How can a small helical protein grip a surface where greasy and charged groups lie side by side? It has to cover aromatic and aliphatic side chains without depriving their polar neighbours of water or hydrogen bonds. The target here, a bacterial nuclear transport factor 2 family protein, presents such a surface to a 91-residue minibinder. All structures and changes in binding described below come from computer prediction, with no laboratory measurement.

Target sequence: MMQSNKEIAVSFLKDVSSGNVFEAYEKYASIEFKHHNLYYKGDLISLRNGMYESQQNFPHKILEVKQIIAEGDTVMTHSHVKLKQDDLGFILAHIFKIKDGKIIELWDFGQVIIENSPNENGPF

Starting binder: SDEGMSEEELRRELRNAIRQLLMGGAYGIPIPKSLVDAAFKLLDNGDEETEDALEAALEEAAAKTDNPQLAKSIRRIYRLIKRLREARKKQ

Modelled complex:
Amino acid sequence: MMQSNKEIAVSFLKDVSSGNVFEAYEKYASIEFKHHNLYYKGDLISLRNGMYESQQNFPHKILEVKQIIAEGDTVMTHSHVKLKQDDLGFILAHIFKIKDGKIIELWDFGQVIIENSPNENGPF
Amino acid sequence: SDEGMSEEELRRELRNAIRQLLMGGAYGIPIPKSLVDAAFKLLDNGDEETEDALEAALEEAAAKTDNPQLAKSIRRIYRLIKRLREARKKQ
Repeated sequence: MMQSNKEIAVSFLKDVSSGNVFEAYEKYASIEFKHHNLYYKGDLISLRNGMYESQQNFPHKILEVKQIIAEGDTVMTHSHVKLKQDDLGFILAHIFKIKDGKIIELWDFGQVIIENSPNENGPF
Repeated sequence: SDEGMSEEELRRELRNAIRQLLMGGAYGIPIPKSLVDAAFKLLDNGDEETEDALEAALEEAAAKTDNPQLAKSIRRIYRLIKRLREARKKQ
């Protein structure tokens, strides 16, 4: 059986956050790939290189997917990211469009986890 | 924020500003590794020496960046370090 769209999204995130950035894009990204991270040009190579540089700066990054939903071609993940073991981390969400087992489009959103938040429910 | 925040409140605000900077880096903003390293040292064990090292790394990064979000984060952190030093003088 082929990987589900949920499995593809999670595997991509685990690979890029564990240092296998080029392999993740080779395995899971379509040649039609585009993205919406506003700090980079919108093509595959620009974001891949940005994620590789991020891995060099944060080689001990830990990513845990907390929630995942899928409908049709769309997958959304809600994750806790720590930049190292003792980090409070931040909240990271991704939206993937996946066709024929390949990611064709990606959005990302982040929110810092702050000390002394008035929200008693916490980040997760 | 200028209404006489305590040293403890300023330290929390400084750590939160540093976490925002680091999240920006992990999220895609190009941050020099020297600034990342200085930021983590302050988060691990903040003291005047780690504050001074962070300030130097911020100055270096400010001179190199044309990214307006990084520049804004640098200015915010710089201001918080200055305010923290002022709060210590008033103890």

The binder's first helix runs along the site, reaching target E115 at one end and F58, F90 and L92 at the other, with its second helix alongside F58 and K84. Every mutation is in the binder, and each variant is built on and compared with the template, the best design so far.

What happens when L22A and Y27E are made together? In helix 1, binder L22 rests against target F58. Y27 lies against target Y39, L92, D108 and F109, and forms hydrogen bonds with N37 and the D108 backbone.

Prediction: The variant ranks far worse, and no reliable bound arrangement emerges. Shrinking a hydrophobic side chain and placing an acid near target D108 could both cost something, but their effects cannot be separated.

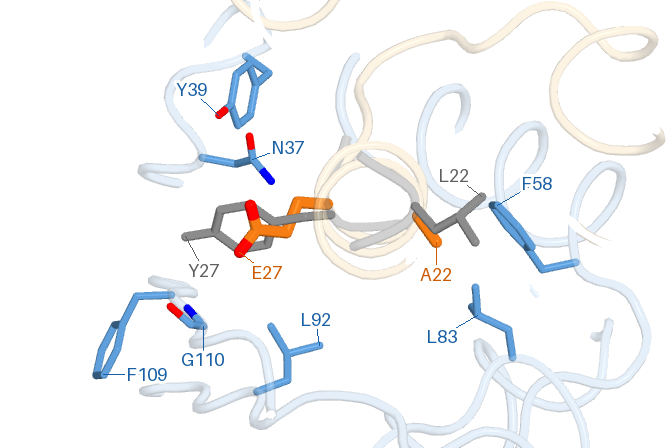
Y27E and L22A near target N37, Y39, F58 and L92, with old side chains gray, new ones orange and target residues blue. Throughout, dashed lines are the polar contacts of just the one model drawn; only those that persist from model to model count as bonds in the text.

How does Q20I with L22E fare? Binder Q20, also in helix 1, touches target V112, while L22 covers F58.

Prediction: The modelled interaction gets weaker. I20 still meets V112, but E22 leaves F58 for L83 and comes close to target D87. Charge repulsion and lost hydrophobic cover are plausible causes, though Q20I may contribute.

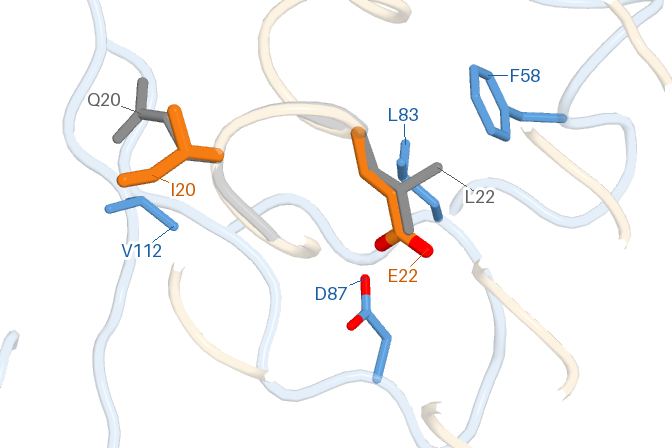
L22E and Q20I with target F58, L83, D87 and V112.

What does A26R do? Near the end of helix 1, binder A26 nestles among target F58, L83 and F90, and its backbone hydrogen-bonds to S54.

Prediction: Predicted binding is reduced. R26 keeps F90 and forms a salt bridge with target D108, but approaches the like-charged K61 and loses S54, F58 and L83. Neighbouring Y27 loses its hydrogen bonds to N37 and D108. The new ion pair apparently cannot repay the disruption of a snug site.

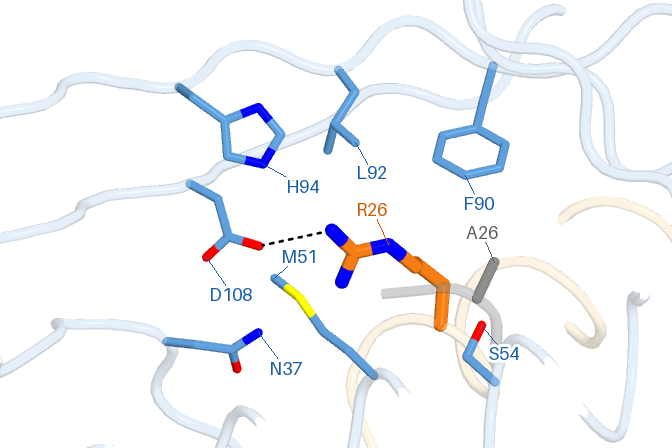
A26R with target S54, F90, L92 and D108.

What about M23R? From helix 1, binder M23 spreads across target F90, G110, Q111 and V112.

Prediction: This is a poorer predicted binder. R23 retains only F90 and V112, and binder A26 slips off L83. A bulky cation with no acidic partner probably suits this nonpolar patch badly.

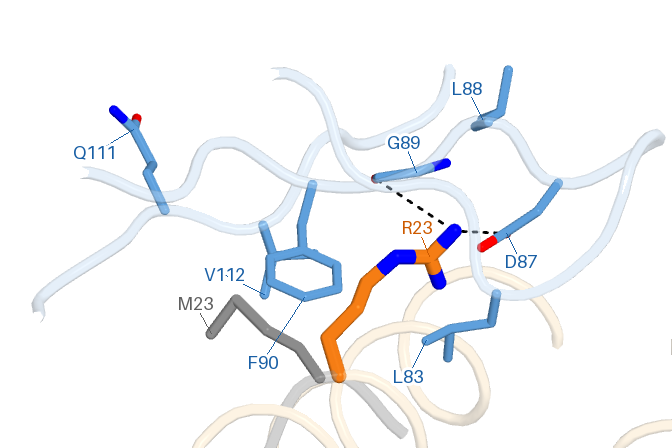
M23R with target F90, Q111 and V112.

Does G24S matter? Binder G24 sits in helix 1 and has no lasting contact with the target.

Prediction: The mutation is predicted to be beneficial, and S24 enters the template. Serine makes no steady contact either, although binder R12 now touches target E115. The contacts offer no clear explanation; replacing a flexible glycine may steady the helix.

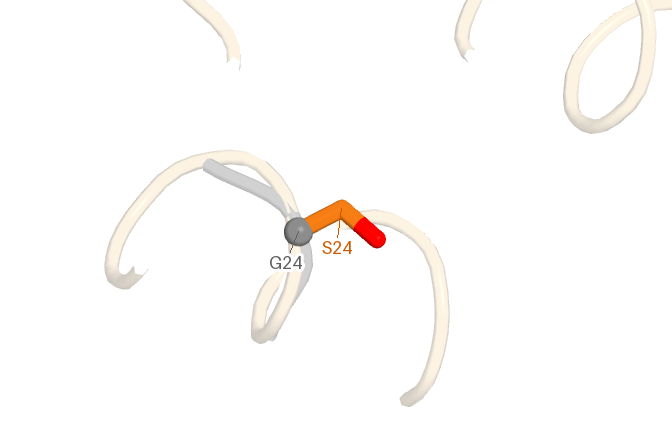
G24S, with no target residue near enough to draw.

What follows from R12I and I29M? Binder R12, early in helix 1, lies against target E115 and N116. I29, in the following loop, touches target Y39.

Prediction: Predicted binding is improved, and both mutations are carried forward. Each new side chain keeps the same partners, while binder Y27 gains a hydrogen bond to the D108 side chain and loses touch with G110. R12 had no salt bridge to give up, which may explain why isoleucine is acceptable, but neither mutation can be credited alone.

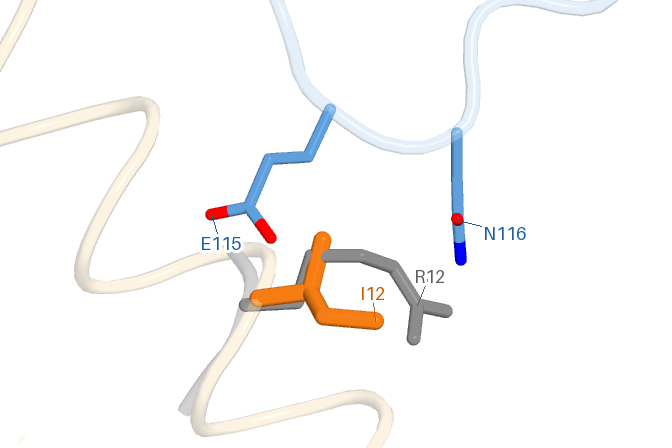
R12I with target E115 and N116.

How do G25F and F40L affect the interface? Binder G25 in helix 1 only grazes target F58, whereas F40 in helix 2 contacts F58, L83 and K84.

Prediction: The pair ranks worse. F25 reaches N57 and F58, but L40 keeps only F58. Binder A26 loses S54 and L83, and V36 loses F58. The added ring may crowd its neighbours, or leucine may be too small to replace phenylalanine.

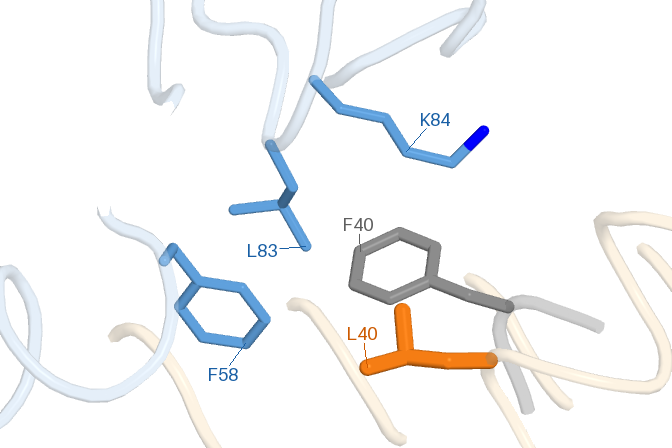
F40L with target F58, L83 and K84.

What is the effect of A26V with K33Q? Binder A26 fits among target F58, L83 and F90, while K33 in helix 2 brushes Q56 and N57.

Prediction: The combination is predicted to be deleterious. V26 keeps S54, F58 and L83 but loses F90, and Y27 loses its hydrogen bonds to D108. Q33 hardly touches N57. Together with A26R, this suggests little spare room at position 26, although K33Q could share the blame.

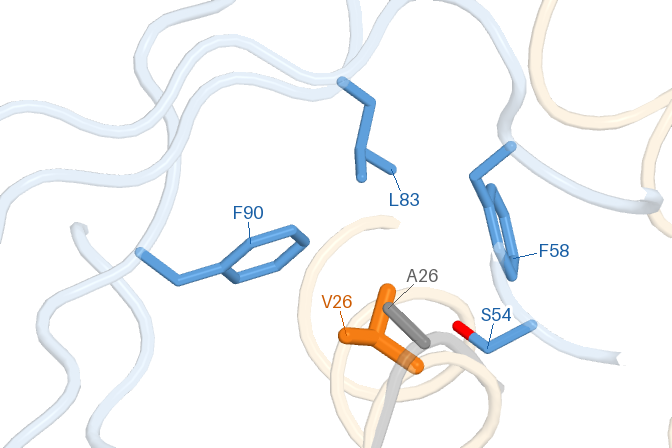
A26V with target S54, F58, L83 and F90.

What if R15K is paired with K33D? Binder R15 in helix 1 forms a salt bridge with target E115, and K33 skims Q56 and N57.

Prediction: The modelled interaction weakens. K15 preserves the salt bridge, D33 only grazes N57, and binder R19 no longer packs against E115. These small shifts do not reveal which mutation is responsible.

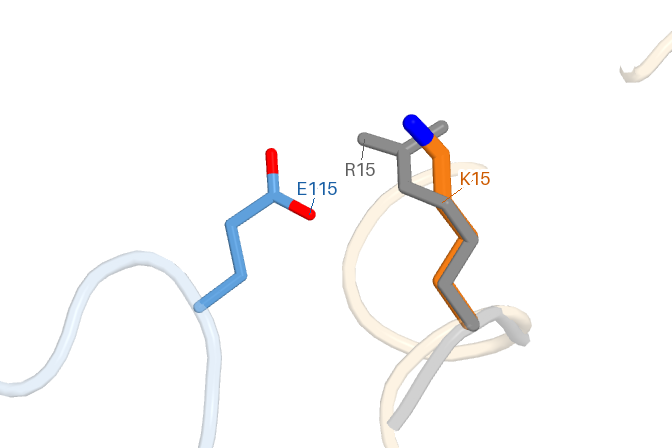
R15K with target E115.

How does K33E with V36L compare? Both positions are in helix 2, where K33 lies at the edge of target Q56 and N57 and V36 touches F58.

Prediction: This variant is a poorer predicted binder. L36 keeps F58 and adds N57, E33 has no steady partner, and binder Q20 loses V112. Leucine may crowd the site, or the lysine's charge may matter more than its faint contacts imply.

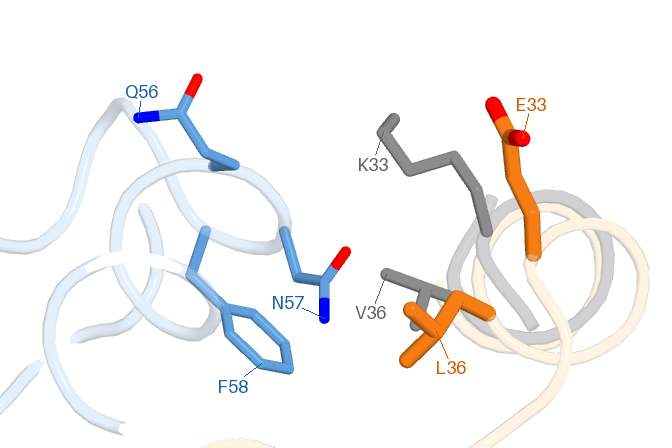
V36L and K33E with target Q56, N57 and F58.

What does M23A do? It removes most of the binder side chain that spans target F90, G110, Q111 and V112.

Prediction: Predicted binding is essentially unchanged, and the template keeps M23. A23 touches only F90, so methionine's other contacts seem dispensable. The penalty for M23R therefore probably arose from what arginine introduced.

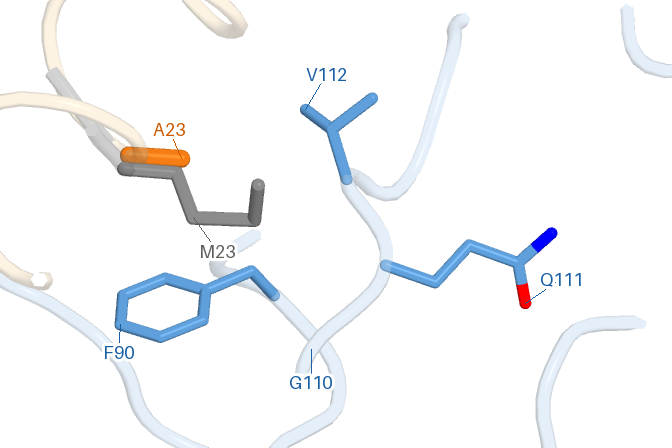
M23A with target F90, G110, Q111 and V112.

What comes of I31F and F40E? Binder I31, in the loop, is just within reach of target N57, while F40 covers F58, L83 and K84.

Prediction: The variant ranks worse. The F31 backbone hydrogen-bonds to N57, but E40 scarcely meets F58 and L83 and forms no salt bridge with K84. Y27 also loses its hydrogen bonds to D108. Both replacements of F40 give up packing, which points to a role for its ring, although neither is tested alone.

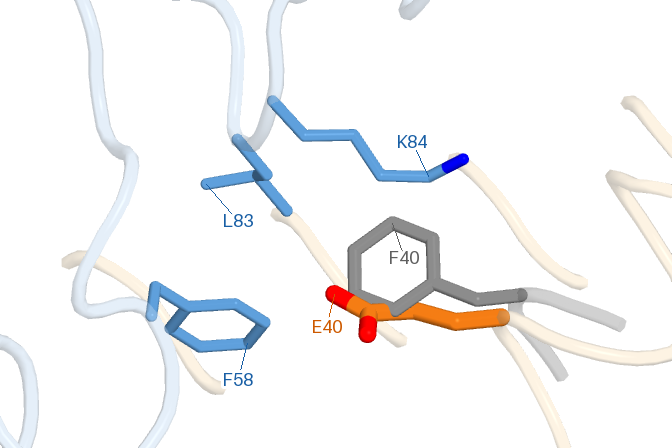
F40E with target F58, L83 and K84.

What happens when M23A accompanies Y27M? Binder M23 spans target F90 and G110 to V112. Y27 lies against Y39, L92, D108 and F109, with hydrogen bonds to N37, D108 and F109.

Prediction: The modelled interaction gets stronger, and both mutations join the template. A23 touches only F90. M27 keeps the backbone bond to N37 and lies against F90, L92, D108, F109 and G110, giving up Y39 and the other hydrogen bonds. Since M23A alone was neutral, the gain probably comes from the flexible methionine fitting this strand surface, perhaps using room that alanine frees.

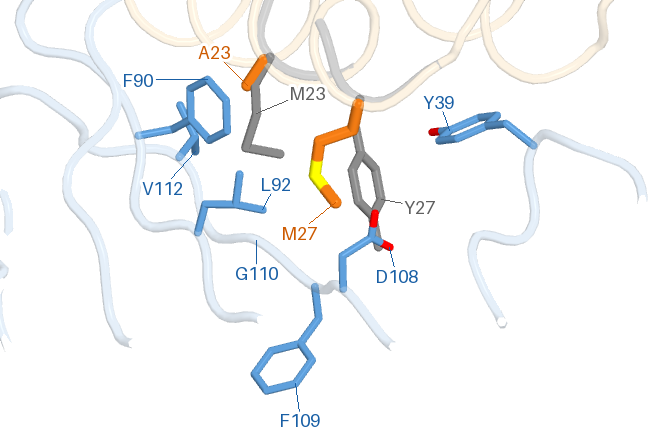
Y27M and M23A with target Y39, F90, L92, D108, F109 and G110.

Do E9D and Q20F make a difference? In helix 1, binder E9 has no steady target partner, and Q20 touches V112.

Prediction: The pair is predicted to be neutral and is not kept. D9 remains out of contact, F20 meets V112, and M27 loses D108. The ring finds no additional partner, which may be why it brings no gain.

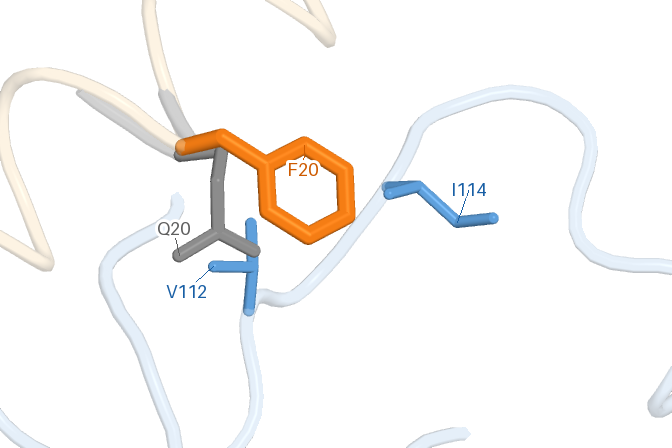
Q20F with target V112 and I114.

What about S24G with M27Q? Binder S24 now grazes target Y39, and M27 lies across F90, L92 and D108 to G110.

Prediction: The variant ranks about the same, so the template stands. G24 also grazes Y39. Q27 retains N37, F90 and L92 and hydrogen-bonds to the G110 backbone, perhaps compensating for reduced packing. Serine's earlier advantage is not evident here, though the mutations could offset each other.

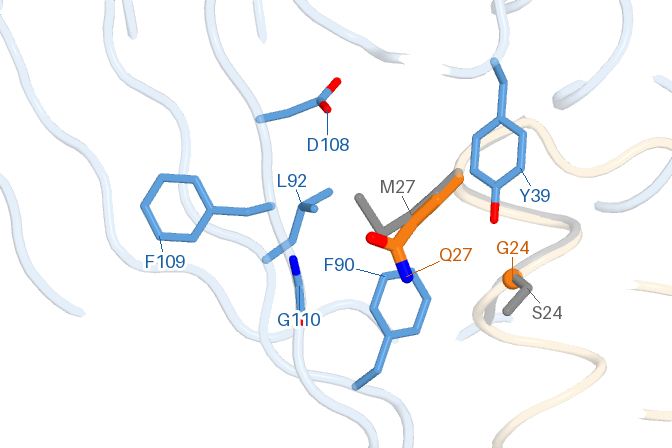
M27Q and S24G with target Y39, F90, L92 and G110.

How do R19Q and K33P fare? Binder R19 in helix 1 lies against target L88 and E115, forming a salt bridge with the latter. K33 now rests on N57.

Prediction: Predicted binding is reduced. Q19 loses the salt bridge and only skims nearby residues, P33 hardly reaches N57, and M27 loses G110. The missing ion pair is a likely cost, but proline may also disturb helix 2.

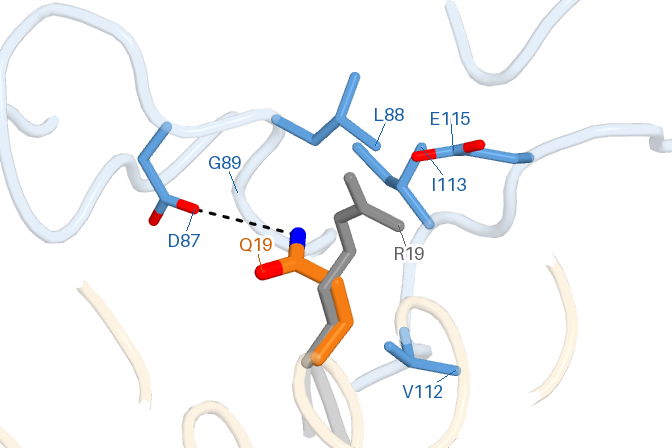
R19Q with target D87, L88, V112 and E115.

What does Q20F do alongside N67D? Binder Q20 touches target V112, while the loop residue N67 makes no lasting contact.

Prediction: Predicted binding is about the same, and neither mutation is kept. F20 again meets V112, D67 stays out of contact, and M27 loses D108 and F109. Extra hydrophobic bulk beside V112 seems to offer little.

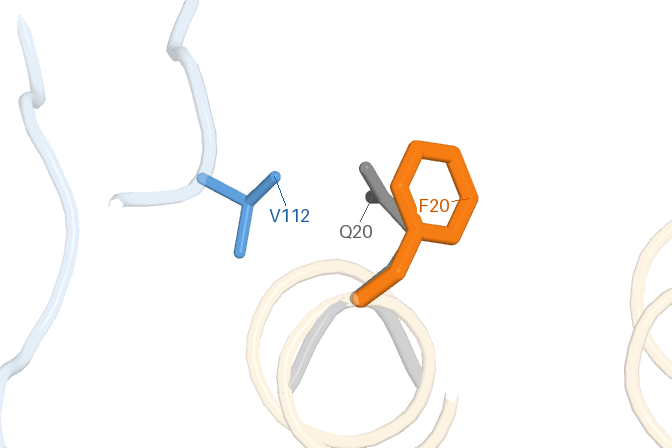
Q20F with target V112.

What is the effect of Q20E? It puts a negative charge on the binder side chain that touches target V112.

Prediction: The mutation is predicted to be neutral, and Q20 stays. E20 hardly touches V112, suggesting that this contact contributes little. Such tolerance also makes L22E the likelier liability in its earlier pairing with Q20I.

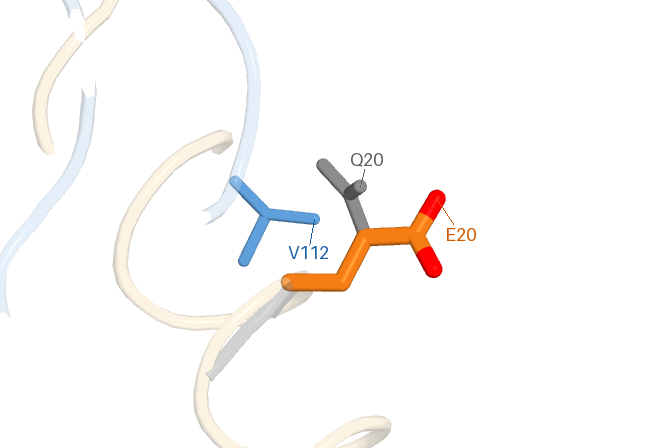
Q20E with target V112.

The best design carries R12I, M23A, G24S, Y27M and I29M, and ranks far better than the starting binder.

Final binder: SDEGMSEEELRIELRNAIRQLLASGAMGMPIPKSLVDAAFKLLDNGDEETEDALEAALEEAAAKTDNPQLAKSIRRIYRLIKRLREARKKQ

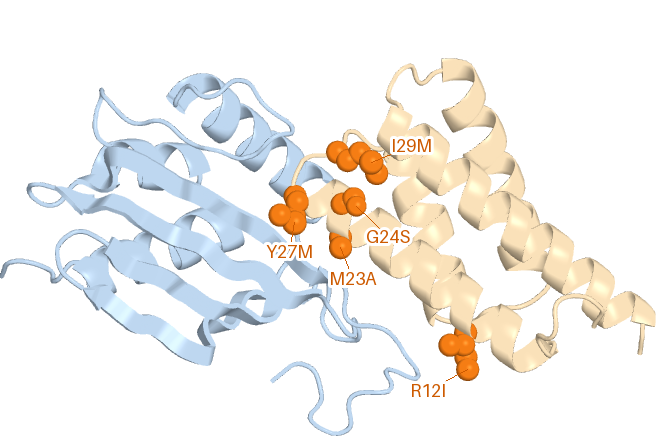
The final complex, with the target pale blue, the binder pale orange and side chains that differ from the start shown as orange spheres.

The predictions favor a binder that covers target F58 and L83 with hydrophobic side chains: L22, V36 and F40 around a small A26. At position 27 they favor a flexible, uncharged side chain across target F90 and L92, with methionine in the best design and glutamine apparently tolerated. Alanine suffices at 23, and the backbones of 26 and 27 hydrogen-bond to target S54 and N37. Around this core, binder R15 and R19 pair with target E115, and D44 with K84. I12, S24 and M29 accompany predicted gains for less certain reasons, while position 20 is permissive.

The predictions disfavor arginine at 23 or 26. With the caution due to paired mutations, they also argue against acids at 22, 27 or 40, extra bulk around target F58, and replacing binder R19 or K33.